Shaping a nanobody to a RelE/ParE family toxin

The chemical problem at this site is to cover greasy side chains while satisfying the polar and charged groups among them, on a surface of strands, loops and helices. The target is a type II toxin-antitoxin system RelE/ParE family toxin from Oscillibacter, possibly a single domain of it. Nothing here is measured: every structure and outcome is a computed prediction.

Target sequence: MSKYKVVTAHCVHAMLLQHTAFIAGVSTPAAKRFRDEFADVLKRLSENPFQFPPYEDPNLPKDVYRGAFFANWYKAVFSVSDNVVYLDAVIDCRAKSDTFWADK

Starting nanobody: QVQLQESGGGLVQAGGSLRLSCTVSGRTYSVYTIGWFRQAAGKGREFVAAMYVRVGVTYHTDSVKGRFTISKDSAKNTMYLQMNSLKPEDTAVYYCAHSDTIGNVSKEEFYSNWGQGTQVTVSS

Modelled complex:
């Protein structure tokens, strides 16, 4: 197949659950849109992950990650190796960097 | 549950070399970071080196850069710390640590699993 295989890190499932629960506490329709937009991101990653720009953060390795912005304030953080997309995080861009990278 | 076992520690003369091993067992890893830390007597635990395993990007603290090399053998689920040009200041208990996510590799709190440590002693 010419498409990319998308591999979602185990920790991403927990991140998605946390984000969805937070959003649903404010608006159930918004939580549904979040899930729908994430599904679209997965589809677009499988088609062409390079449509999304590089993502840089002081707490991450330089020149490795790209970010797919979705649902107004969220970013799917991923890398590409061969024909595999490794989706390693889903972050809330409004939060400070150290709240989603190995913070206590 | 991920388990880590360090090996390869020992006594070596200054200027010598030593290779530490960290064998990882348990979960299949698709996104893993392995870090090496060390703790000298009477001091806090400090970052030495780390690897983002899948992508192969490595980090080293300044005092070991050029002397220590971190590498992997995926067939054996083993990570290595090759330590060359050893100095008495490198004497410490060396720990390997694992994280199943991405983030700041130099911070202890980033890592969720730790080995028991292996003693490295560098004599003058």
């Amino acid at each position: 197949m010419s498409k990319y295989k998308v591999v979602t890190a185990h920790c991403v499932h927990a991140m998605l659950l946390q984000h969805t629960a937070f959003i649903a506490g404010v608006s159930t329709p918004a939580a549904k849109r979040f899930r729908d937009e994430f599904a679209d991101v997965l589809k677009r990653l499988s088609e062409n992950p390079f449509q999304f720009p590089p993502y840089e953060d002081p707490n991450l390795p330089k020149d490795v990650y790209r970010g797919a912005f979705f649902a107004n304030w969220y970013k799917a953080v991923f890398s590409v190796s061969d024909n595999v997309v490794y989706l390693d995080a889903v972050i809330d861009c409004r939060a400070k960097s150290d709240t989603f990278w190995a913070d206590k | 549950q991920v388990q880590l076992q360090e090996s390869g520690g020992g006594l070596v003369q200054a200027g010598g070399s030593l290779r530490l091993s960290c064998t990882v067992s348990g979960r299949t890893y698709s996104v893993y970071t392995i870090g090496w830390f060390r703790q000298a007597a009477g001091k806090g635990r400090e970052f030495v080196a780390a690897m983002y395993v899948r992508v192969g990007v490595t980090y080293h603290t300044d005092s070991v850069k050029g002397r220590f090399t971190i590498s992997k053998d995926s067939a054996k689920n083993t990570m290595y710390l090759q330590m060359n040009s050893l100095k008495p200041e490198d004497t410490a208990v060396y720990y390997c640590a694992h994280s199943d996510t991405i983030g700041n590799v130099s911070k202890e709190e980033f890592y969720s699993n730790w080995g028991q440590g292996t003693q490295v002693t560098v004599s003058s």

Numbering runs sequentially along each chain and follows no antibody scheme. Mutations are always in the binder, whose CDR1, CDR2 and CDR3 loops face the target. Each step is made on the incumbent, the best design so far, and compared with it.

In CDR3, Gly103 grazes the target's Asn59, Leu60 and Trp101, and Glu109 grazes its Ala102 and Lys104. How do lysine in place of Gly103 and tryptophan in place of Glu109 affect the bound state? It is predicted to be strongly destabilised. No reliable arrangement of the complex emerges. Both mutations add bulk near the target, and either could be responsible.

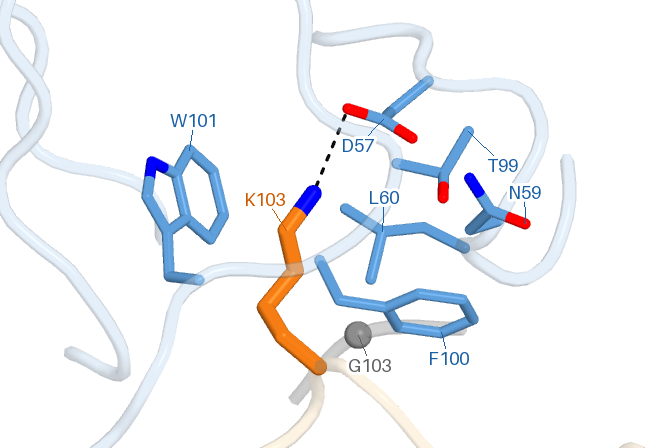
Lysine in place of Gly103 near the target's Asn59, Leu60 and Trp101, with the old side chain gray, the new one orange and target residues blue. Throughout, dashed lines are the polar contacts of just the one model drawn; a bond that most other predictions lack is treated as absent in the text.

Phe110 in CDR3 only brushes the target's Ala102. Does tyrosine in place of Phe110 favour binding or disfavour it? The prediction disfavours it heavily, and the binder's placement becomes uncertain. So faint a contact does not explain this, though the ring may support CDR3 in a space with no room for a hydroxyl.

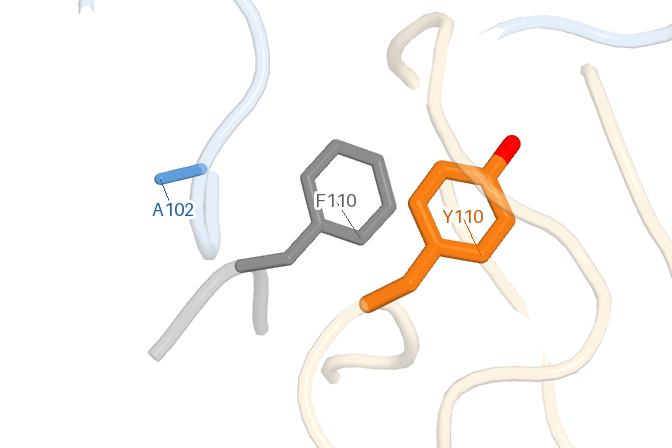
Tyrosine in place of Phe110, with the target's Ala102.

Assume valine in place of Gly103, beside the target's Asn59, Leu60 and Trp101, and tryptophan in place of Glu109, beside its Ala102 and Lys104. Is binding predicted to drop? Yes, steeply, with no dependable model of the complex. A smaller, uncharged residue at 103 fares like lysine, but the shared tryptophan keeps us from assigning blame.

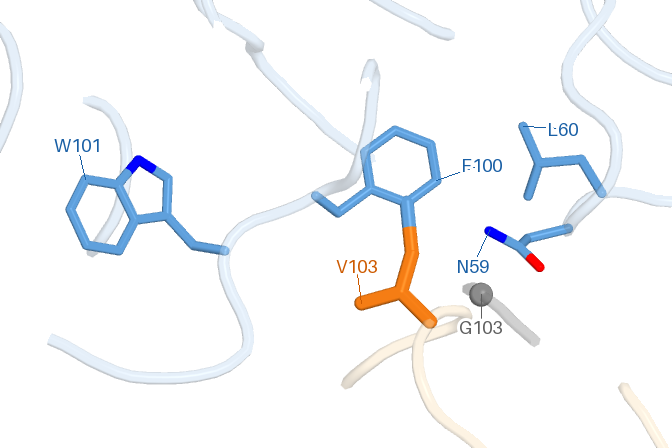
Valine in place of Gly103, with the target's Asn59, Leu60, Phe100 and Trp101.

Tyr52 in CDR2 rests against the target's Pro61. Would arginine in place of Tyr52 help or hurt the interaction? Hurt, according to the prediction, and the binder has no clear seat. A flat ring is a good partner for proline, and a long, flexible, charged chain probably makes a poor substitute.

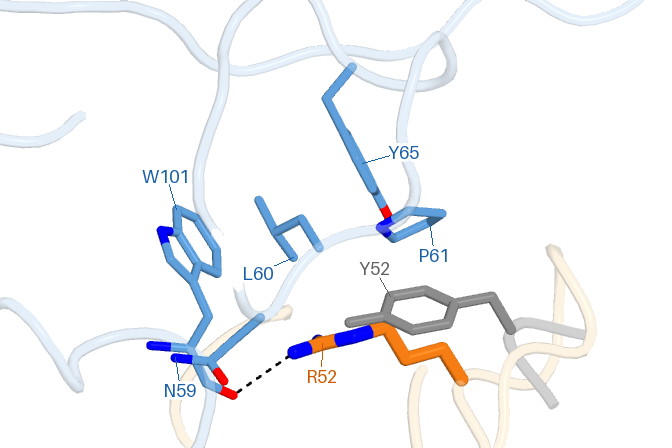
Arginine in place of Tyr52, with the target's Asn59, Pro61 and Tyr65.

Arg54 in CDR2 forms a salt bridge with the target's Asp88, hydrogen bonds to its Ser79 and lies against its Tyr86. Ile102 in CDR3 nestles among the target's Leu60, Tyr65, Asp88, Ala89 and Trp101. What do glutamine in place of Arg54 and arginine in place of Ile102 do to the bound state? They are predicted to destabilise it severely, leaving no trustworthy structure. One removes the charge that pairs with Asp88 and the other brings charge into a largely greasy patch, so each is a plausible cause.

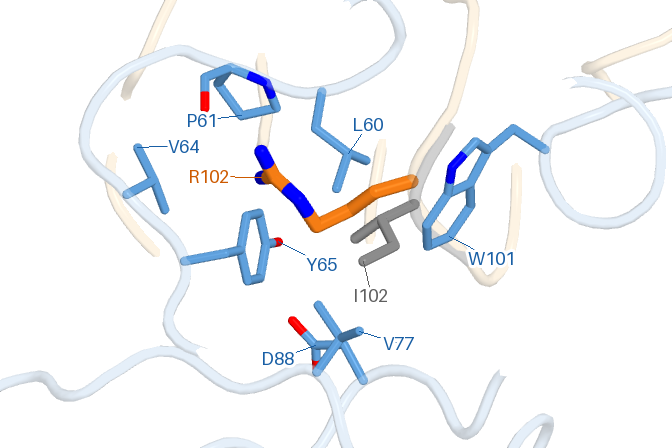
Arginine in place of Ile102, laid onto the incumbent's pose, with the target's Leu60, Tyr65, Asp88 and Trp101.

The binder's Tyr59 in CDR2 also leans on the target's Pro61. Is leucine in place of Tyr59 favourable for binding? It is predicted to be very unfavourable, and the complex cannot be modelled with confidence. Leucine is greasy but lacks the flat face and the hydroxyl, which suggests that hydrophobicity alone is not enough here.

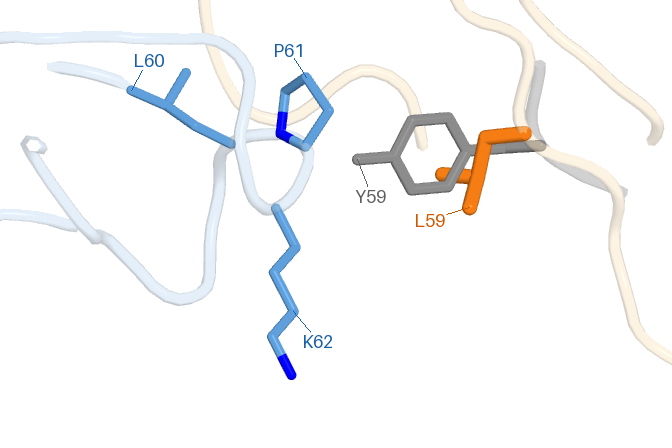
Leucine in place of Tyr59, with the target's Leu60, Pro61 and Lys62.

Arg27 in CDR1 skims the target's His10, while Gly103 skims the target's Asn59, Leu60 and Trp101. With tryptophan in place of Arg27 and asparagine in place of Gly103, is binding predicted to drop? Yes, sharply, and no firm placement is found. Glycine allows tight turns and close approach, which may matter at 103, although the tryptophan could also be at fault.

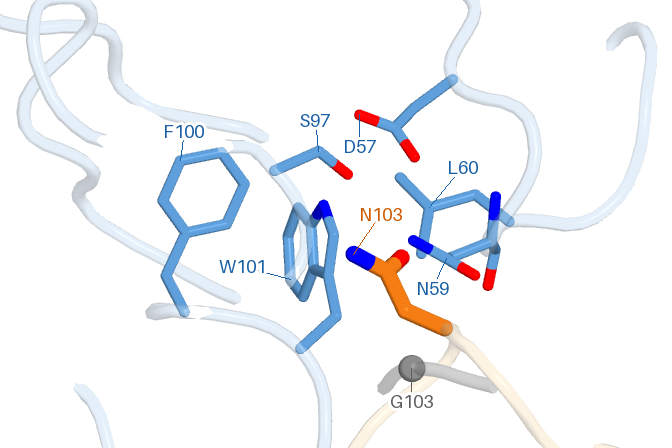
Asparagine in place of Gly103, laid onto the incumbent's pose, with the target's Asn59, Leu60 and Trp101.

Val55 in CDR2 meets the target's Val64, and Gly103 lies by the target's Asn59, Leu60 and Trp101. Would asparagine in place of Val55, with histidine in place of Gly103, help or hurt? The pair is predicted to hurt a great deal, leaving the docking unresolved. A polar amide is a weak match for valine, and a ring may crowd position 103, but these effects cannot be separated.

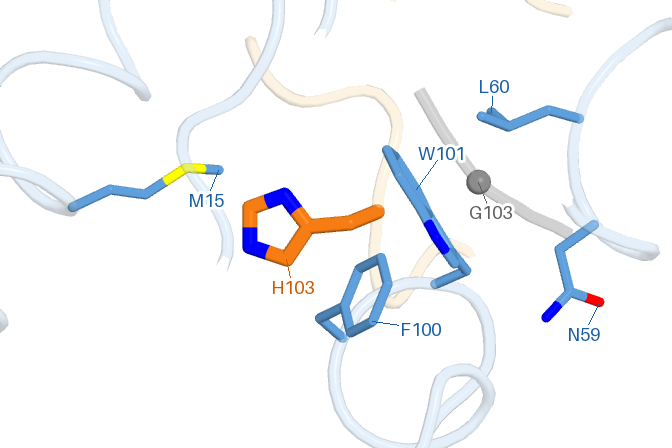
Histidine in place of Gly103, with the target's Asn59, Leu60, Phe100 and Trp101.

Ser30 in CDR1 is in faint contact with the target's Val7. What is the impact of valine in place of Ser30 on the bound state? It is destabilised in the prediction. The valine finds no lasting partner, and over in CDR3, Asn104 loses a hydrogen bond to the target's Asn59. The branched side chain may shift how the whole binder sits.

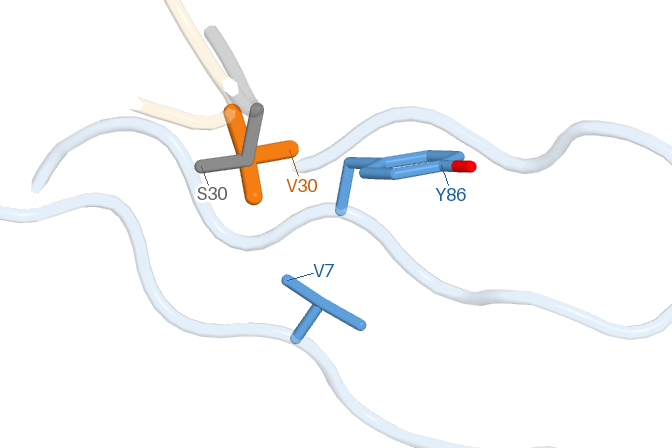
Valine in place of Ser30, with the target's Val7 and Tyr86.

The binder's Tyr59 lays its ring on the target's Pro61. Does tryptophan in place of Tyr59 favour binding or disfavour it? It is predicted to disfavour it greatly, with no convincing complex. Since leucine also fares poorly, the position seems to depend on tyrosine's particular shape or hydroxyl.

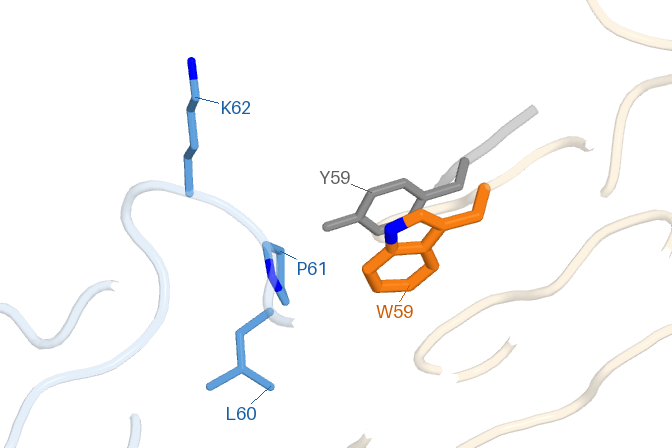
Tryptophan in place of Tyr59, with the target's Leu60, Pro61 and Lys62.

Suppose we put serine in place of Tyr59, which contacts the target's Pro61, and tryptophan in place of Phe110, which brushes its Ala102. Is binding expected to drop? Yes, by a wide margin, and the binder's position is left in doubt. Serine offers proline little surface, but the larger ring at 110 may contribute too.

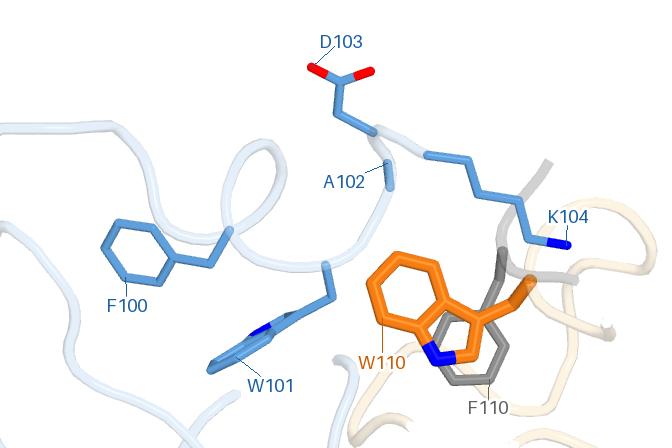
Tryptophan in place of Phe110, with the target's Trp101, Ala102 and Lys104.

Would tryptophan in place of Phe110, next to the target's Ala102, help or hurt on its own? Hurt, by prediction, though less than when paired with serine at 59. Again no secure arrangement appears. With both tyrosine and tryptophan losing ground, phenylalanine may fit a space that shapes the loop, something its target contact cannot reveal.

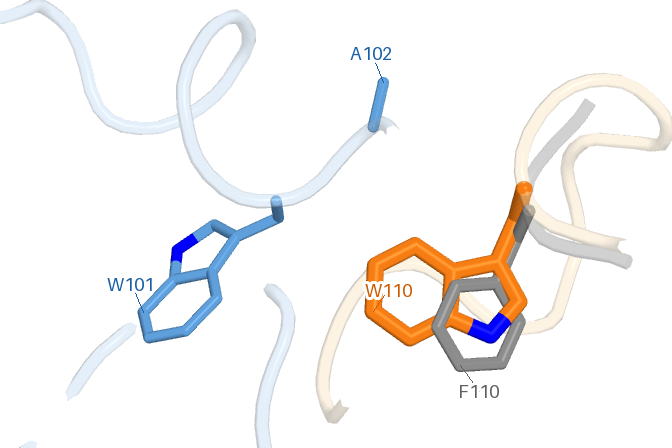
Tryptophan in place of Phe110, with the target's Trp101 and Ala102.

Tyr52 sits on the target's Pro61. The binder's Asn104 in CDR3 lies against the target's Asn59 and hydrogen bonds to it, including backbone to backbone. How does the bound state respond to asparagine in place of Tyr52 and tyrosine in place of Asn104? It is predicted to be greatly destabilised, and the model settles on no pose. Losing a ring at 52 and enlarging a compact polar residue at 104 could each disturb the hold on this target loop.

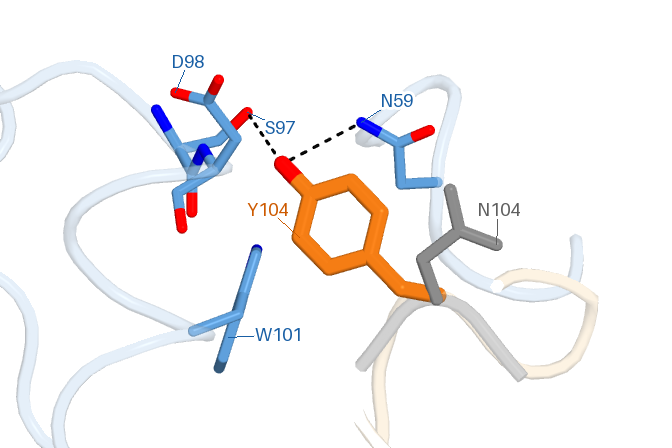
Tyrosine in place of Asn104, with the target's Asn59, Asp98 and Trp101.

Does arginine in place of Asn104, the partner of the target's Asn59, favour binding? No, it is predicted to disfavour it. The arginine still touches and hydrogen bonds to Asn59, and it reaches the target's Asp98 for a salt bridge, but the backbone pairing disappears. Elsewhere, the binder's Tyr32 meets the target's Ala9 and Tyr52 bonds to the backbone of Asn59, while the binder's Val31 leaves the target's Ala9 and Asp88. The new salt bridge apparently does not repay this rearrangement.

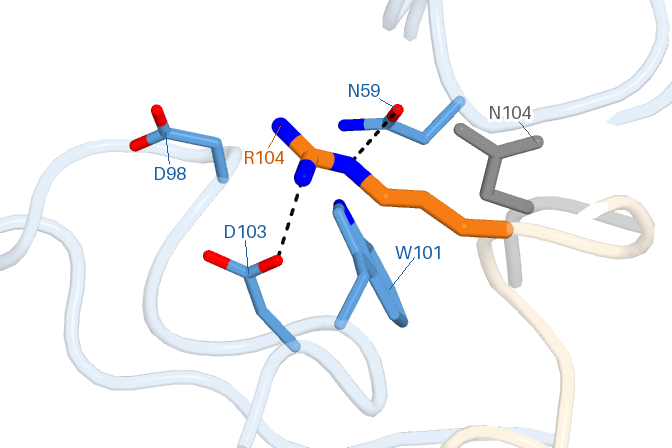
Arginine in place of Asn104, with the target's Asn59 and Asp98.

Arg54 engages the target's Ser79, Tyr86 and Asp88, and Asn104 holds the target's Asn59. Given threonine in place of Arg54 and glutamate in place of Asn104, is binding predicted to drop? Yes, drastically, with no credible structure. Threonine cannot form the salt bridge, and glutamate may be repelled by the target's Asp98, so either could account for it.

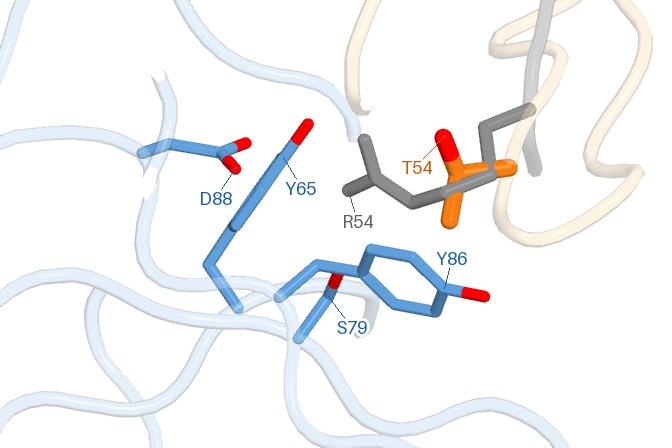
Threonine in place of Arg54, with the target's Ser79, Tyr86 and Asp88.

Tyr52 covers the target's Pro61, and Gly103 passes close to its Asn59, Leu60 and Trp101. Would valine in place of Tyr52 and asparagine in place of Gly103 help or hurt? They are predicted to hurt badly, and the binder cannot be placed reliably. The result fits a need for a ring at 52, for glycine at 103, or both.

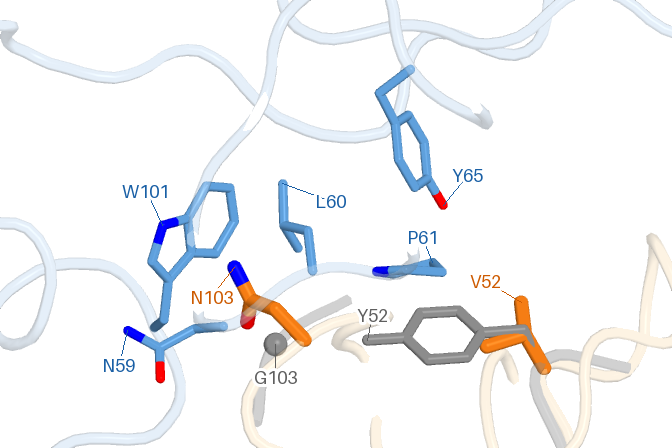
Valine in place of Tyr52 and asparagine in place of Gly103, laid onto the incumbent's pose, with the target's Asn59, Leu60, Pro61 and Trp101.

Tyr29 in CDR1 has no persistent contact with the target. How does aspartate in place of Tyr29 affect the bound state? It is predicted to be stabilised, and this design becomes the incumbent. Asp29 settles against the target's Ala9 and His10 and hydrogen bonds to the backbone of His10, while the binder's Ser30 now meets the target's Tyr86. His10 lies at the start of a helix, where exposed backbone NH groups commonly welcome a short carboxylate, which may explain the gain.

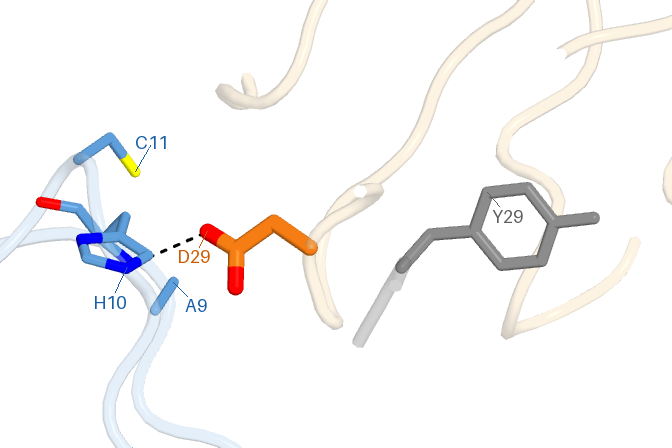
Aspartate in place of Tyr29, with the target's Ala9, His10 and Cys11.

In this incumbent, Tyr52 still rests on the target's Pro61, and Ser106 in CDR3 has no regular target partner. Do histidine in place of Tyr52 and arginine in place of Ser106 favour binding or disfavour it? They are predicted to favour it, and both are carried forward with Asp29. His52 keeps the contact with Pro61 and adds a hydrogen bond to the target's Tyr65, while Arg106 makes no lasting contact. A smaller, polar ring plausibly suits this spot, but the arginine could act through overall charge or loop shape, so the credit stays with the pair.

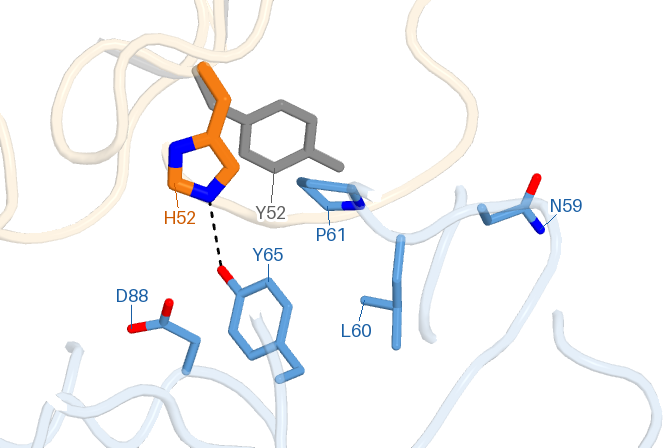
Histidine in place of Tyr52, with the target's Pro61 and Tyr65.

Gly103 now grazes the target's Asn59, Phe100 and Trp101, while Asn104 lies against Asn59 and pairs its backbone with that of Phe100. Assume tyrosine in place of Gly103 and phenylalanine in place of Asn104. Is binding predicted to drop? Yes, a long way, and no well-defined complex results. Despite the aromatic neighbours, two added rings probably crowd a stretch that needs to approach closely.

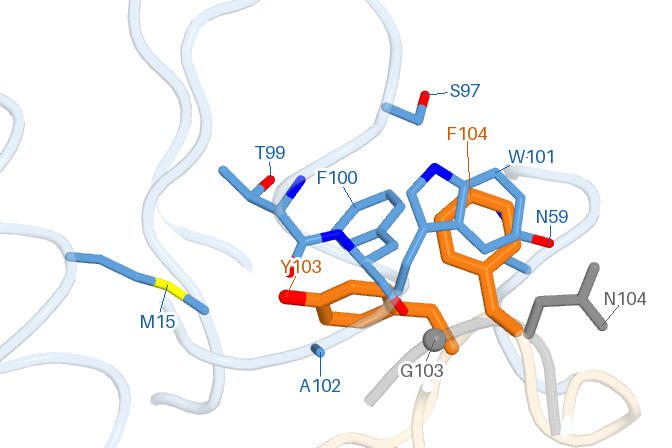
Tyrosine in place of Gly103 and phenylalanine in place of Asn104, laid onto the incumbent's pose, with the target's Asn59, Phe100 and Trp101.

The best design overall carries aspartate in place of Tyr29, histidine in place of Tyr52 and arginine in place of Ser106. It is predicted to be far better than the starting nanobody, although its modelled interface is only moderately certain.

Final nanobody: QVQLQESGGGLVQAGGSLRLSCTVSGRTDSVYTIGWFRQAAGKGREFVAAMHVRVGVTYHTDSVKGRFTISKDSAKNTMYLQMNSLKPEDTAVYYCAHSDTIGNVRKEEFYSNWGQGTQVTVSS

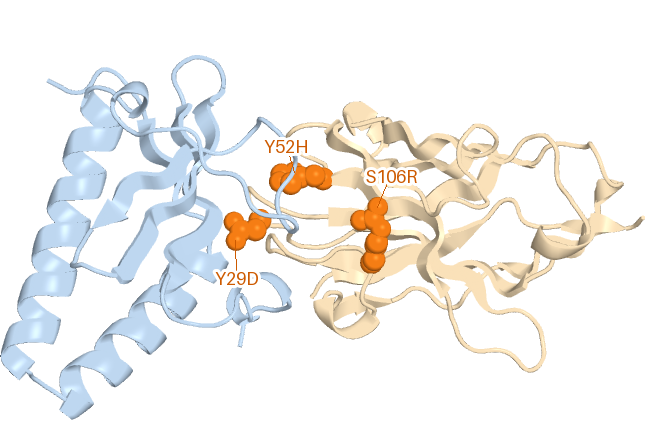
The whole final complex, with the target pale blue, the binder pale orange and the side chains that differ from the start as orange spheres.

For this target, the predictions favour a short acidic residue at binder position 29, against the backbone of the target's His10, and a ring at 52 on the target's Pro61, with histidine also reaching Tyr65. The interface centres on the target's Asp88, where the binder's Arg54 supplies a positive charge and Ile102 a greasy side chain that extends to the target's Leu60, Tyr65 and Ala89. Neither was mutated alone, so the case for them rests largely on their contacts. Around them, small binder residues complete the fit: Ser30 on the target's Tyr86, Val31 on Asp88, Val57 on Pro61, Thr101 on Cys11, and Asn104 on Asn59 and the backbone of Phe100.

The predictions also favour keeping the binder's Tyr59 and Phe110, although neither is a steady contact in the final model. They argue against valine at 30, arginine at 52 or 104, and probably any side chain at 103, though Gly103 was only ever replaced alongside another mutation. Overall they favour compact side chains with well-placed hydrogen bonds over added bulk.